An arginine, with a positive charge at the tip of its long side chain, stands on a helix at one edge of this binding site. The target is a DUF192 domain-containing protein from a Rhodospirillaceae bacterium, and the binder is a helical miniprotein of 66 residues. All structures and binding effects described here were predicted by computation; none was measured.

Target sequence: MVRHLLALLALAGAALWQPAQAPAQQPRPEFETGQVTIETQHGGSFTFDVELALTRGQQTYGLMFVEDMPQDAGMLFIFPQEGPRSFWMRNTLIPLDMIFIRGDGTIANVVQRAEPQTDTPRRSEGPVAAVLEVNGGLTALLGIAAGDRVILENAEEE

Starting binder: MNTITSKEKAKYVKILEDFFKFLEEKGRITEEDKNRYLQMLNKVGTVEEADEVVDEIMEEIKEKKR

The predicted pose of the binder on its target:
């Protein structure tokens, strides 16, 4: 029996404020789930349970306002066309590693530990077709780097 | 220009097809739904068209969730 000890969140002490854009006032979209496996060039194999950001609304919202994420979780952004990509940490409360994935499934580059709530664009090195976001620092810990291979697997296999 | 090449579209559709096959096996969508979604995706020629089709498909799948 798991005890759901959901401490009430963050209501206390928060000031109501109206930024110029208010995505915090919009409900989080629903995301379907899937699994990705990263096979490193050094023989490692690491599987993540990911939310799939397939629609423009899902991709715009991303991981905004997420306060914690399991170490084996992430978000996979999938685009219909390979191209240069820039990602922001606007309204993003936890540090993220951004894994830029080429159309052939290989990692182009990794941006490590993007700082929360920064608008500095983080860019792919060349054209990519997908981006995987995981907890910041995890790619360094697991040895995930450019040239490694990403395999998308079926959602909810189990 | 936002035209999608045949090679780009094939890779994108393959990813989505694998996802639809999984949903079909779980009974979330029918084989007829999966085939229709793939036909819709194979007709797109631009990024905008792909985004619009995916928006429509995902909304339909959401409505089938019970």
């Amino acid at each position: 029996m798991v005890r759901h000890l959901l401490a009430l969140l963050a209501l206390a002490g928060a000031a109501l404020w109206q930024p110029a854009q208010a995505p915090a006032q919009q409900p989080r979209p629903e995301f379907e789930t899937g699994q990705v496996t990263i096979e490193t060039q050094h023989g490692g194999s690491f599987t993540f349970d990911v939310e799939l950001a397939l629609t423009r609304g899902q991709q715009t919202y991303g991981l905004m306002f997420v306060e914690d994420m399991p170490q084996d979780a992430g978000m996979l952004f999938i685009f219909p066309q390979e191209g240069p990509r820039s990602f922001w940490m606007r309204n993003t409360l936890i540090p993220l590693d951004m894994i830029f994935i080429r159309g052939d499934g290989t990692i182009a580059n990794v941006v490590q530990r993007a700082e929360p709530q920064t608008d500095t664009p983080r860019r792919s090195e060349g054209p990519v077709a997908a981006v995987l976001e995981v907890n910041g620092g995890l790619t360094a810990l697991l040895g995930i780097a450019a040239g490694d291979r990403v395999i998308l697997e079926n959602a909810e296999e189990e | 220009m936002n035209t999608i090449t045949s090679k780009e579209k094939a890779k994108y559709v393959k990813i989505l097809e694998d996802f639809f096959k999984f949903l079909e096996e779980k009974g979330r969508i029918t084989e007829e739904d999966k085939n229709r979604y793939l036909q819709m995706l194979n007709k797109v020629g631009t990024v905008e068209e792909a985004d619009e089709v995916v928006d429509e498909i995902m909304e339909e799948i959401k409505e089938k969730k019970r």

That arginine, R56, formed a salt bridge with binder D51. The binder's first helix lay across the target's hydrophobic I78, F79, L52 and L54, while its third ran from target P80 to E32. Each variant below carried mutations in the binder and was compared with the parent sequence, the best design up to that point.

## Variant 1: A50E, M58R

Binder A50 sat against target P80, and M58 against target E32, L54 and T55. Mutating both was predicted to weaken binding greatly. The variant could not be placed reliably on the target, perhaps because charged groups had replaced two nonpolar contacts.

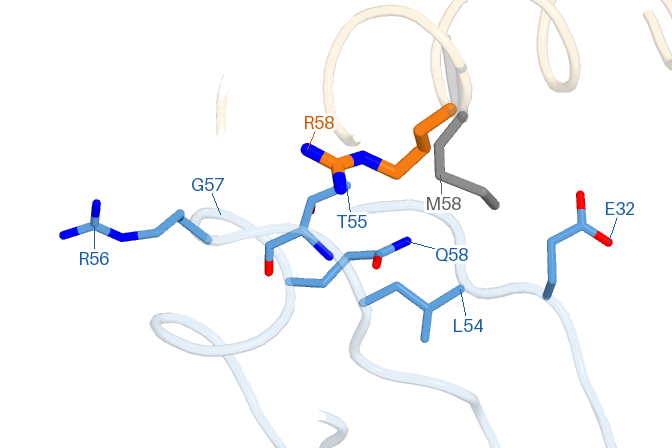
M58R overlaid on the parent pose near target E32, L54 and T55, with the old side chain gray, the new one orange and target residues blue. Each close-up shows one of several predicted models, with close polar atoms joined by dashes; the discussion ignores those that don't recur across predictions.

## Variant 2: F19R, V47L

Binder F19 touched target E32, L52 and L54, while V47 touched target P80 and Q81. The modelled interaction got much weaker, and no dependable pose emerged. Burying arginine beside two leucines may have been costly, though the larger residue at position 47 could also have contributed.

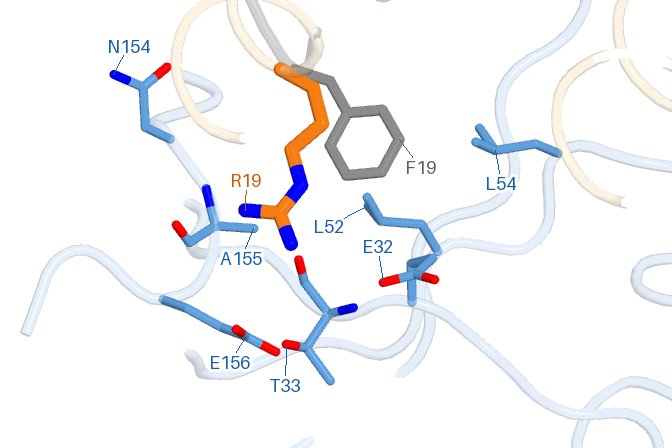
F19R overlaid on the parent pose near target E32, L52 and L54.

## Variant 3: E8L, Y12F, F22K, K26R

Binder E8 hydrogen-bonded to target Q81, and Y12 rested on target I78, F79 and P80. F22 met target N154 and A155, while K26 grazed the target's C-terminal glutamates. Predicted binding fell sharply, leaving the pose uncertain. Leucine cannot make E8's side-chain hydrogen bond, but the cost of each mutation was not separated.

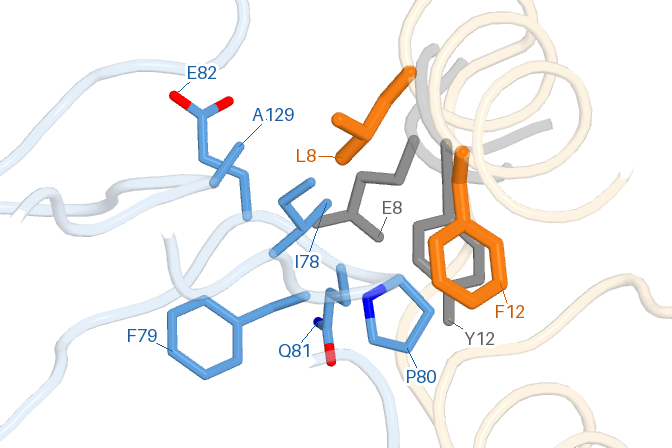
Y12F and E8L beside target I78, F79, P80 and Q81.

## Variant 4: K11Y, Y12H, R28L, K62A

Besides Y12, this variant changed binder K11, which touched target G103; R28, which formed a salt bridge with target E32; and K62, which brushed target E30. The set was predicted to weaken binding severely. With no trustworthy pose to inspect, the removal of an ion pair and a more polar ring at position 12 remained only plausible causes.

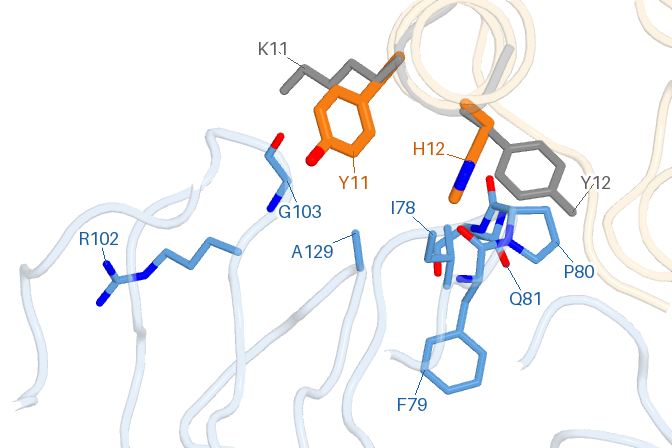
Y12H and K11Y overlaid on the parent pose near target I78, F79, P80 and G103.

## Variant 5: Y12R

Here the binder tyrosine over target I78, F79 and P80 was replaced on its own. The modelled interaction became far weaker, and the binder had no well-defined placement. This nonpolar patch probably suited a broad aromatic ring better than a flexible, charged chain.

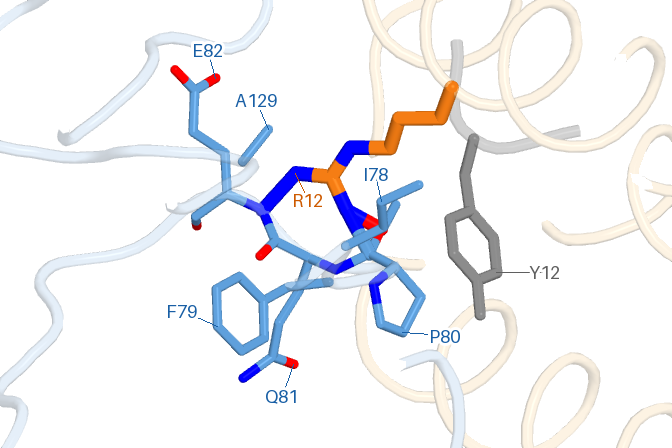
Y12R beside target I78, F79 and P80.

## Variant 6: D51E

Binder D51, the salt-bridge partner of target R56, was lengthened by one methylene group. This was predicted to strengthen binding greatly, and the variant became the parent sequence.

E51 still lay against R56, but without the salt bridge. Binder D55, one helical turn along, now touched R56 and hydrogen-bonded to its backbone, while binder V47 lost contact with target P80. The benefit may therefore have come from a resettling of the helix that engaged a neighbouring residue.

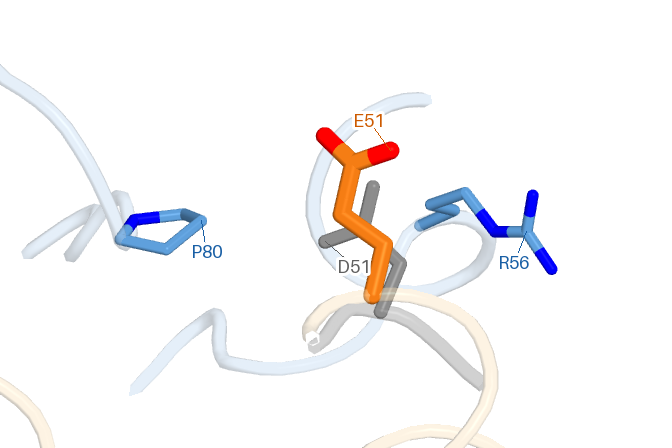
D51E with target R56 and P80.

## Variant 7: I4D, R28F, E51P, V54I

In the parent, binder I4 touched target P80, R28 paired with target E32, E51 leaned on target R56, and V54 met target L54 and T55. The combination was predicted to weaken binding drastically and gave no credible pose. Proline lacks the backbone NH that a helix needs, making E51P one suspect, alongside the new charge near P80 and the removed salt bridge.

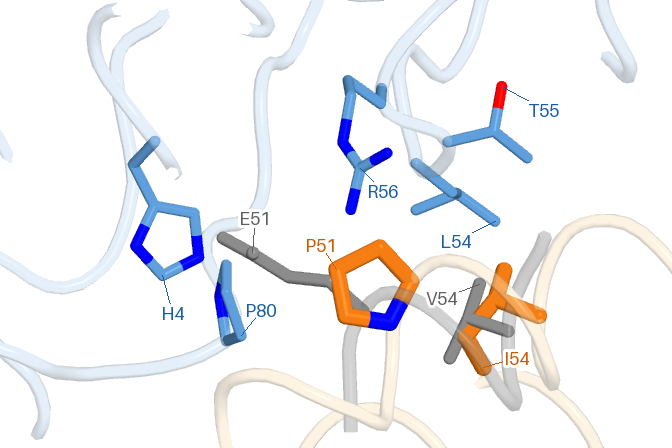
V54I and E51P near target L54, T55 and R56.

## Variant 8: N2E, L23F, E51D, E52F

Binder N2, L23 and E52 only skimmed target Q81, E32 and R56, respectively, while E51 lay against R56. With all four changed, the modelled interaction got much weaker.

Binder F23 reached target E32 and L52, and D51 regained its salt bridge. However, binder F19 lost target E32 and L54, and binder D55 lost its backbone hydrogen bond to R56. This fitted the idea that the D55 bond mattered more than an ion pair at position 51, although the other mutations clouded the comparison.

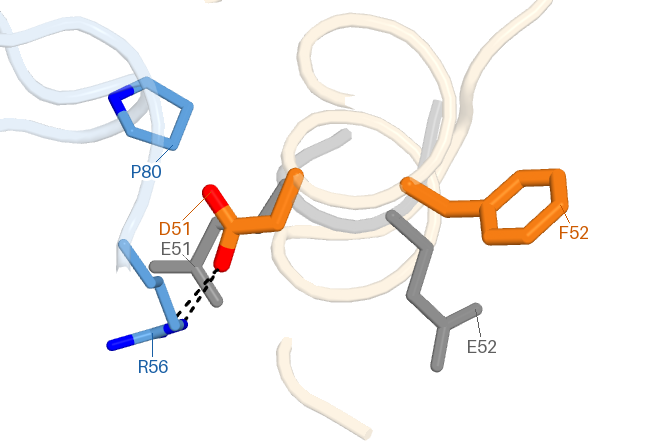
E51D and E52F with target R56 and P80.

## Variant 9: I4T, E8D, E52D, M58Q

These mutations altered binder I4 at target P80, E8 at target Q81, the peripheral E52, and M58 at target L54 and T55. A large loss of binding was predicted, with the pose unresolved. Two nonpolar contacts had become polar, and aspartate may have been too short to reach Q81.

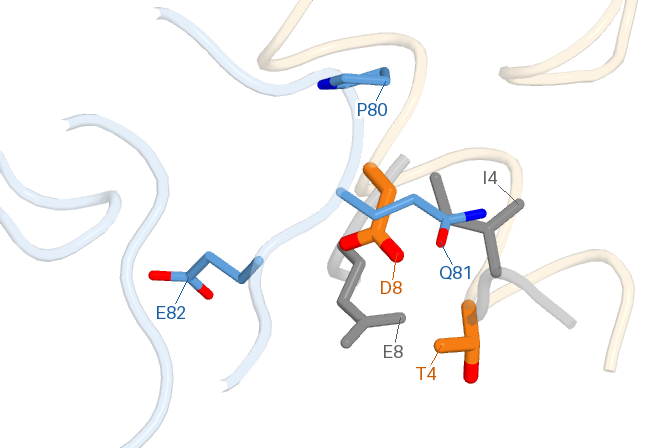
E8D and I4T near target P80 and Q81.

## Variant 10: T3N, I4L, Y12M, L23V

Binder T3 made a backbone hydrogen bond with target Q81, I4 and Y12 shared target P80, and L23 lay at the fringe of target E32. Together the mutations were predicted to weaken binding markedly. No reliable complex was obtained. Methionine kept position 12 nonpolar but lacked the flat ring, which was one possible explanation.

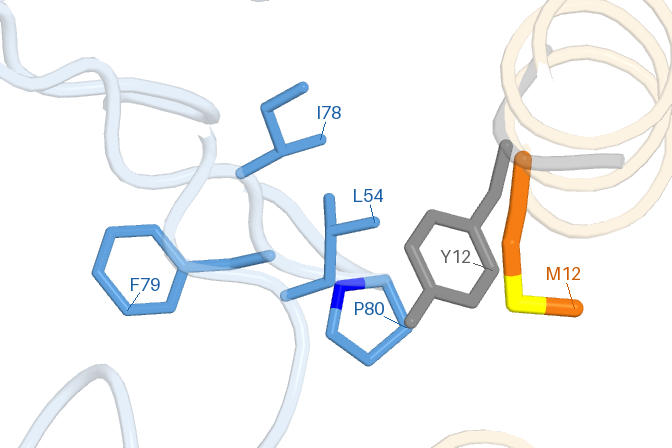
Y12M overlaid on the parent pose near target I78, F79 and P80.

## Variant 11: K11R, F22M

In the current parent, binder K11 only grazed target G103, and F22 rested against target E156. The modelled interaction got stronger, and both mutations were carried forward.

Binder R11 lay against G103 and hydrogen-bonded to the backbone of target F79 and P80, whereas M22 made only glancing contact with target T33 and N154. Arginine's branched tip can donate hydrogen bonds to neighbouring carbonyls, so K11R seemed the likelier contributor, though it was not tested alone.

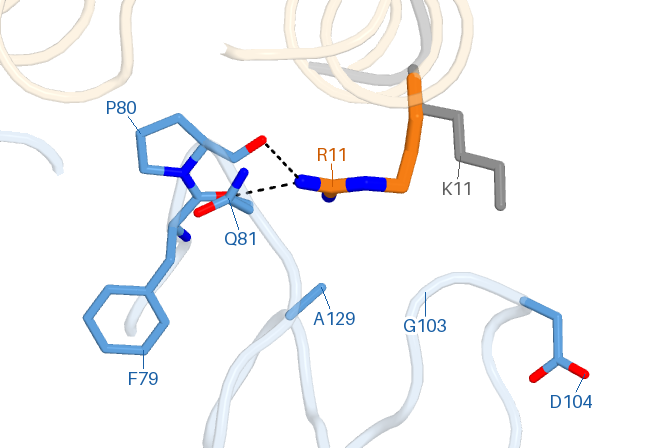
K11R with target F79, P80 and G103.

## Variant 12: E52H

Binder E52 had only marginal contact with target R56. Histidine in its place was predicted to weaken binding. H52 remained just as marginal, and binder D18 gained contact with target N154, so the contacts did not explain the loss.

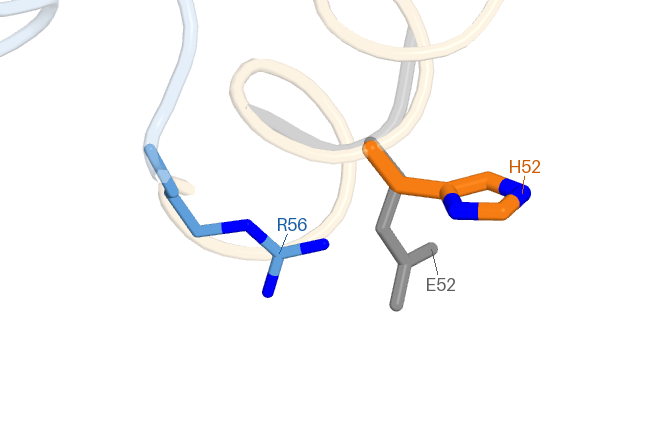
E52H near target R56.

## Variant 13: Y12H, K14R, V54A, K62E

Binder Y12 covered target I78, F79 and P80, K14 had no lasting partner, V54 touched target L54, and K62 brushed target E30. The modelled interaction weakened substantially.

The binder shifted: H12 moved to target E82, and binder T3 and E8 lost their hydrogen bonds to target Q81. Binder E62 also sat near the like charge of E30. A new bond from binder R14 to the backbone of target D104 apparently could not compensate.

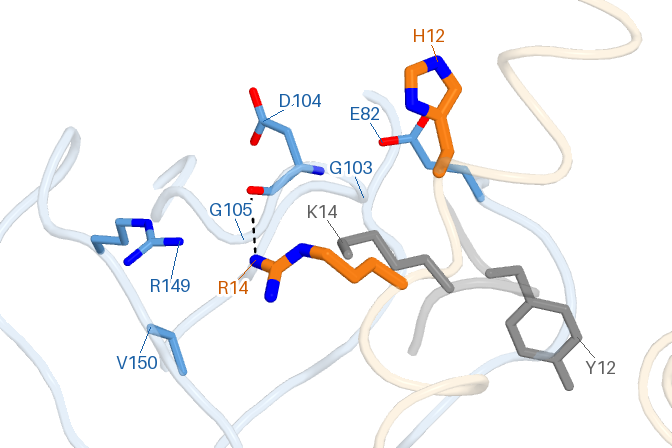
Y12H and K14R near target E82 and D104, with the old binder overlaid on the new pose.

## Variant 14: D55G

Binder D55 now held target R56 through both a backbone hydrogen bond and a salt bridge. Removing its side chain was predicted to weaken binding greatly. G55 scarcely reached target T55, and although binder E51 took up a salt bridge with R56, that seemed a poor replacement.

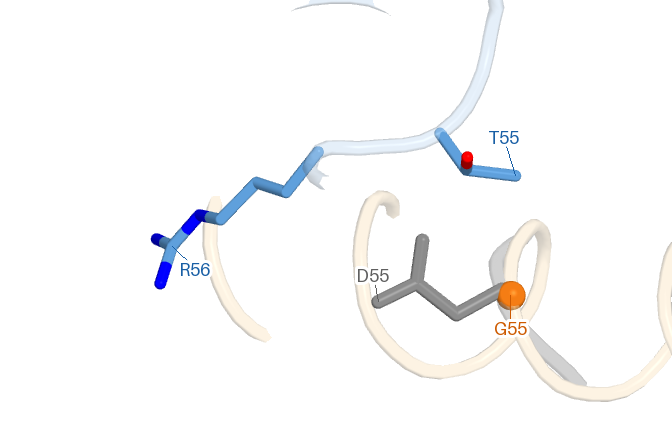
D55G beside target T55 and R56.

## Variant 15: D55A

The same binder aspartate, bonded to target R56, was next changed to alanine. The modelled interaction got weaker, though less so than with glycine. A55 likewise kept only a faint contact with target T55. Both results pointed to the value of the carboxylate, and glycine's poor helix propensity may explain its extra cost.

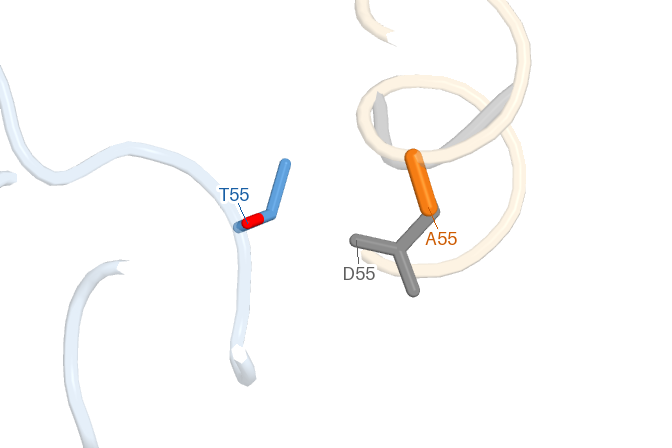
D55A near target T55, with the old binder overlaid on the new pose.

## Variant 16: I4L, F19L, M22R, V54T

Binder I4 touched target P80, F19 spanned target E32, L52 and L54, M22 skirted target T33 and N154, and V54 met target L54. These mutations were predicted to strengthen binding, and all four entered the parent sequence.

Binder R22 hydrogen-bonded to the T33 backbone, and L4 added contact with target Q81. Binder L19 kept only E32, which binder L23 now also touched, while binder T54 preserved the contact with L54. The new bond and added packing may have outweighed the lost ring, but no mutation could be credited alone.

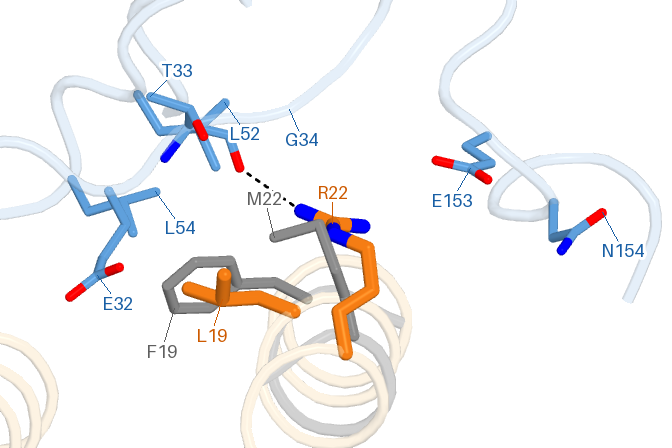
M22R and F19L near target E32, T33, L52 and L54.

## Variant 17: E8K, R22A, R28K, K62P

Binder E8 bonded to target Q81, R22 to the target T33 backbone, and R28 to target E32, while K62 was barely within reach of target E30. The modelled interaction got far weaker.

Binder K28 kept the salt bridge and K8 formed one with target E82, but the hydrogen bonds from binder positions 3, 8 and 22 disappeared. Those losses probably mattered, and proline may also have disturbed the third helix.

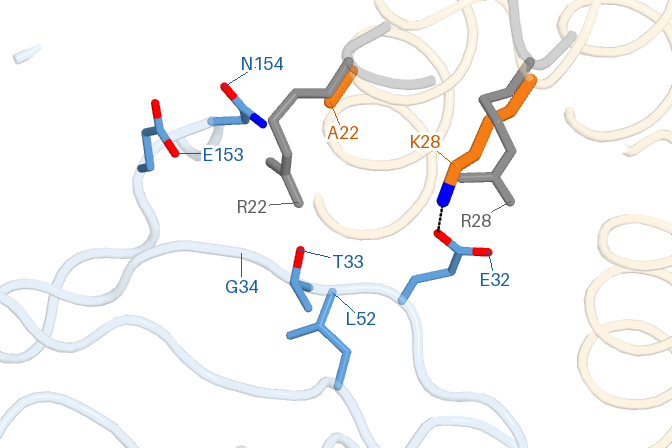
R22A and R28K near target E32, T33 and N154.

## Variant 18: E52Y

Binder E52, at the margin of target R56, was changed to tyrosine. Predicted binding stayed about the same, and the parent was retained. Y52 also hardly engaged R56. Since tyrosine is uncharged, loss of negative charge alone could not account for the earlier histidine result.

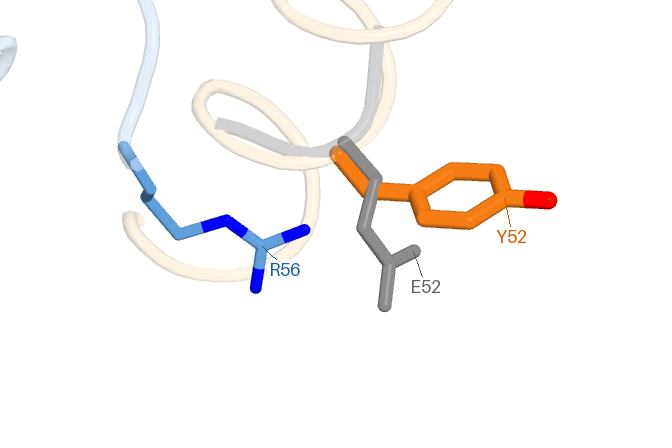
E52Y near target R56.

## What the target wants from a binder

The best design was variant 16, which differed from the start by I4L, K11R, F19L, F22R, D51E and V54T. Its interface was modelled with confidence, and it was predicted to bind far more strongly than the starting binder.

Final binder: MNTLTSKEKARYVKILEDLFKRLEEKGRITEEDKNRYLQMLNKVGTVEEAEEVTDEIMEEIKEKKR

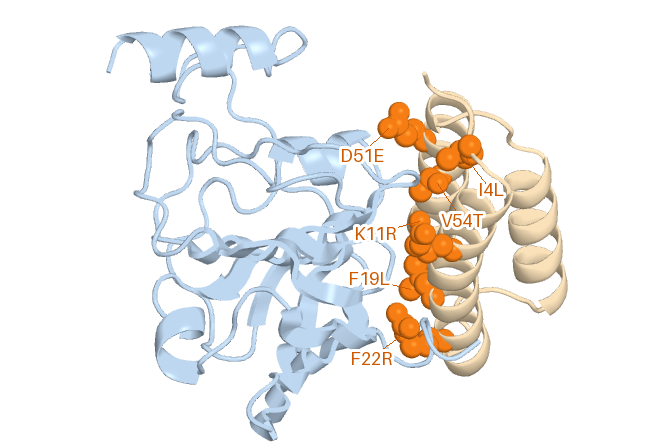
The final complex, with the target pale blue, the binder pale orange and side chains that differ from the start as orange spheres.

The predictions favored glutamate at binder position 51 and aspartate at 55, where a carboxylate could engage both the charge and the backbone of target R56. They also favored tyrosine at binder position 12, over target I78, F79 and P80. Every variant replacing it fared much worse, although only arginine was tested alone.

With less direct evidence, they favored arginines at binder positions 11 and 22 for reaching the target backbone, at G103 and T33 in the final model. The best design also kept binder T3 and E8 bonded to target Q81, and binder R28 and K65 paired with target E32 and E30. Nonpolar side chains at binder positions 4, 15, 16, 19, 50 and 58 supplied much of the packing, and threonine was accepted at 54.

The predictions argued against stripping the side chain from binder position 55, placing histidine at 52 or putting arginine at 12. Other charges on nonpolar contacts, and prolines within the third helix, looked unfavorable too, though they appeared only in combinations. Across these variants, a new salt bridge did not make up for lost hydrogen bonds to the target.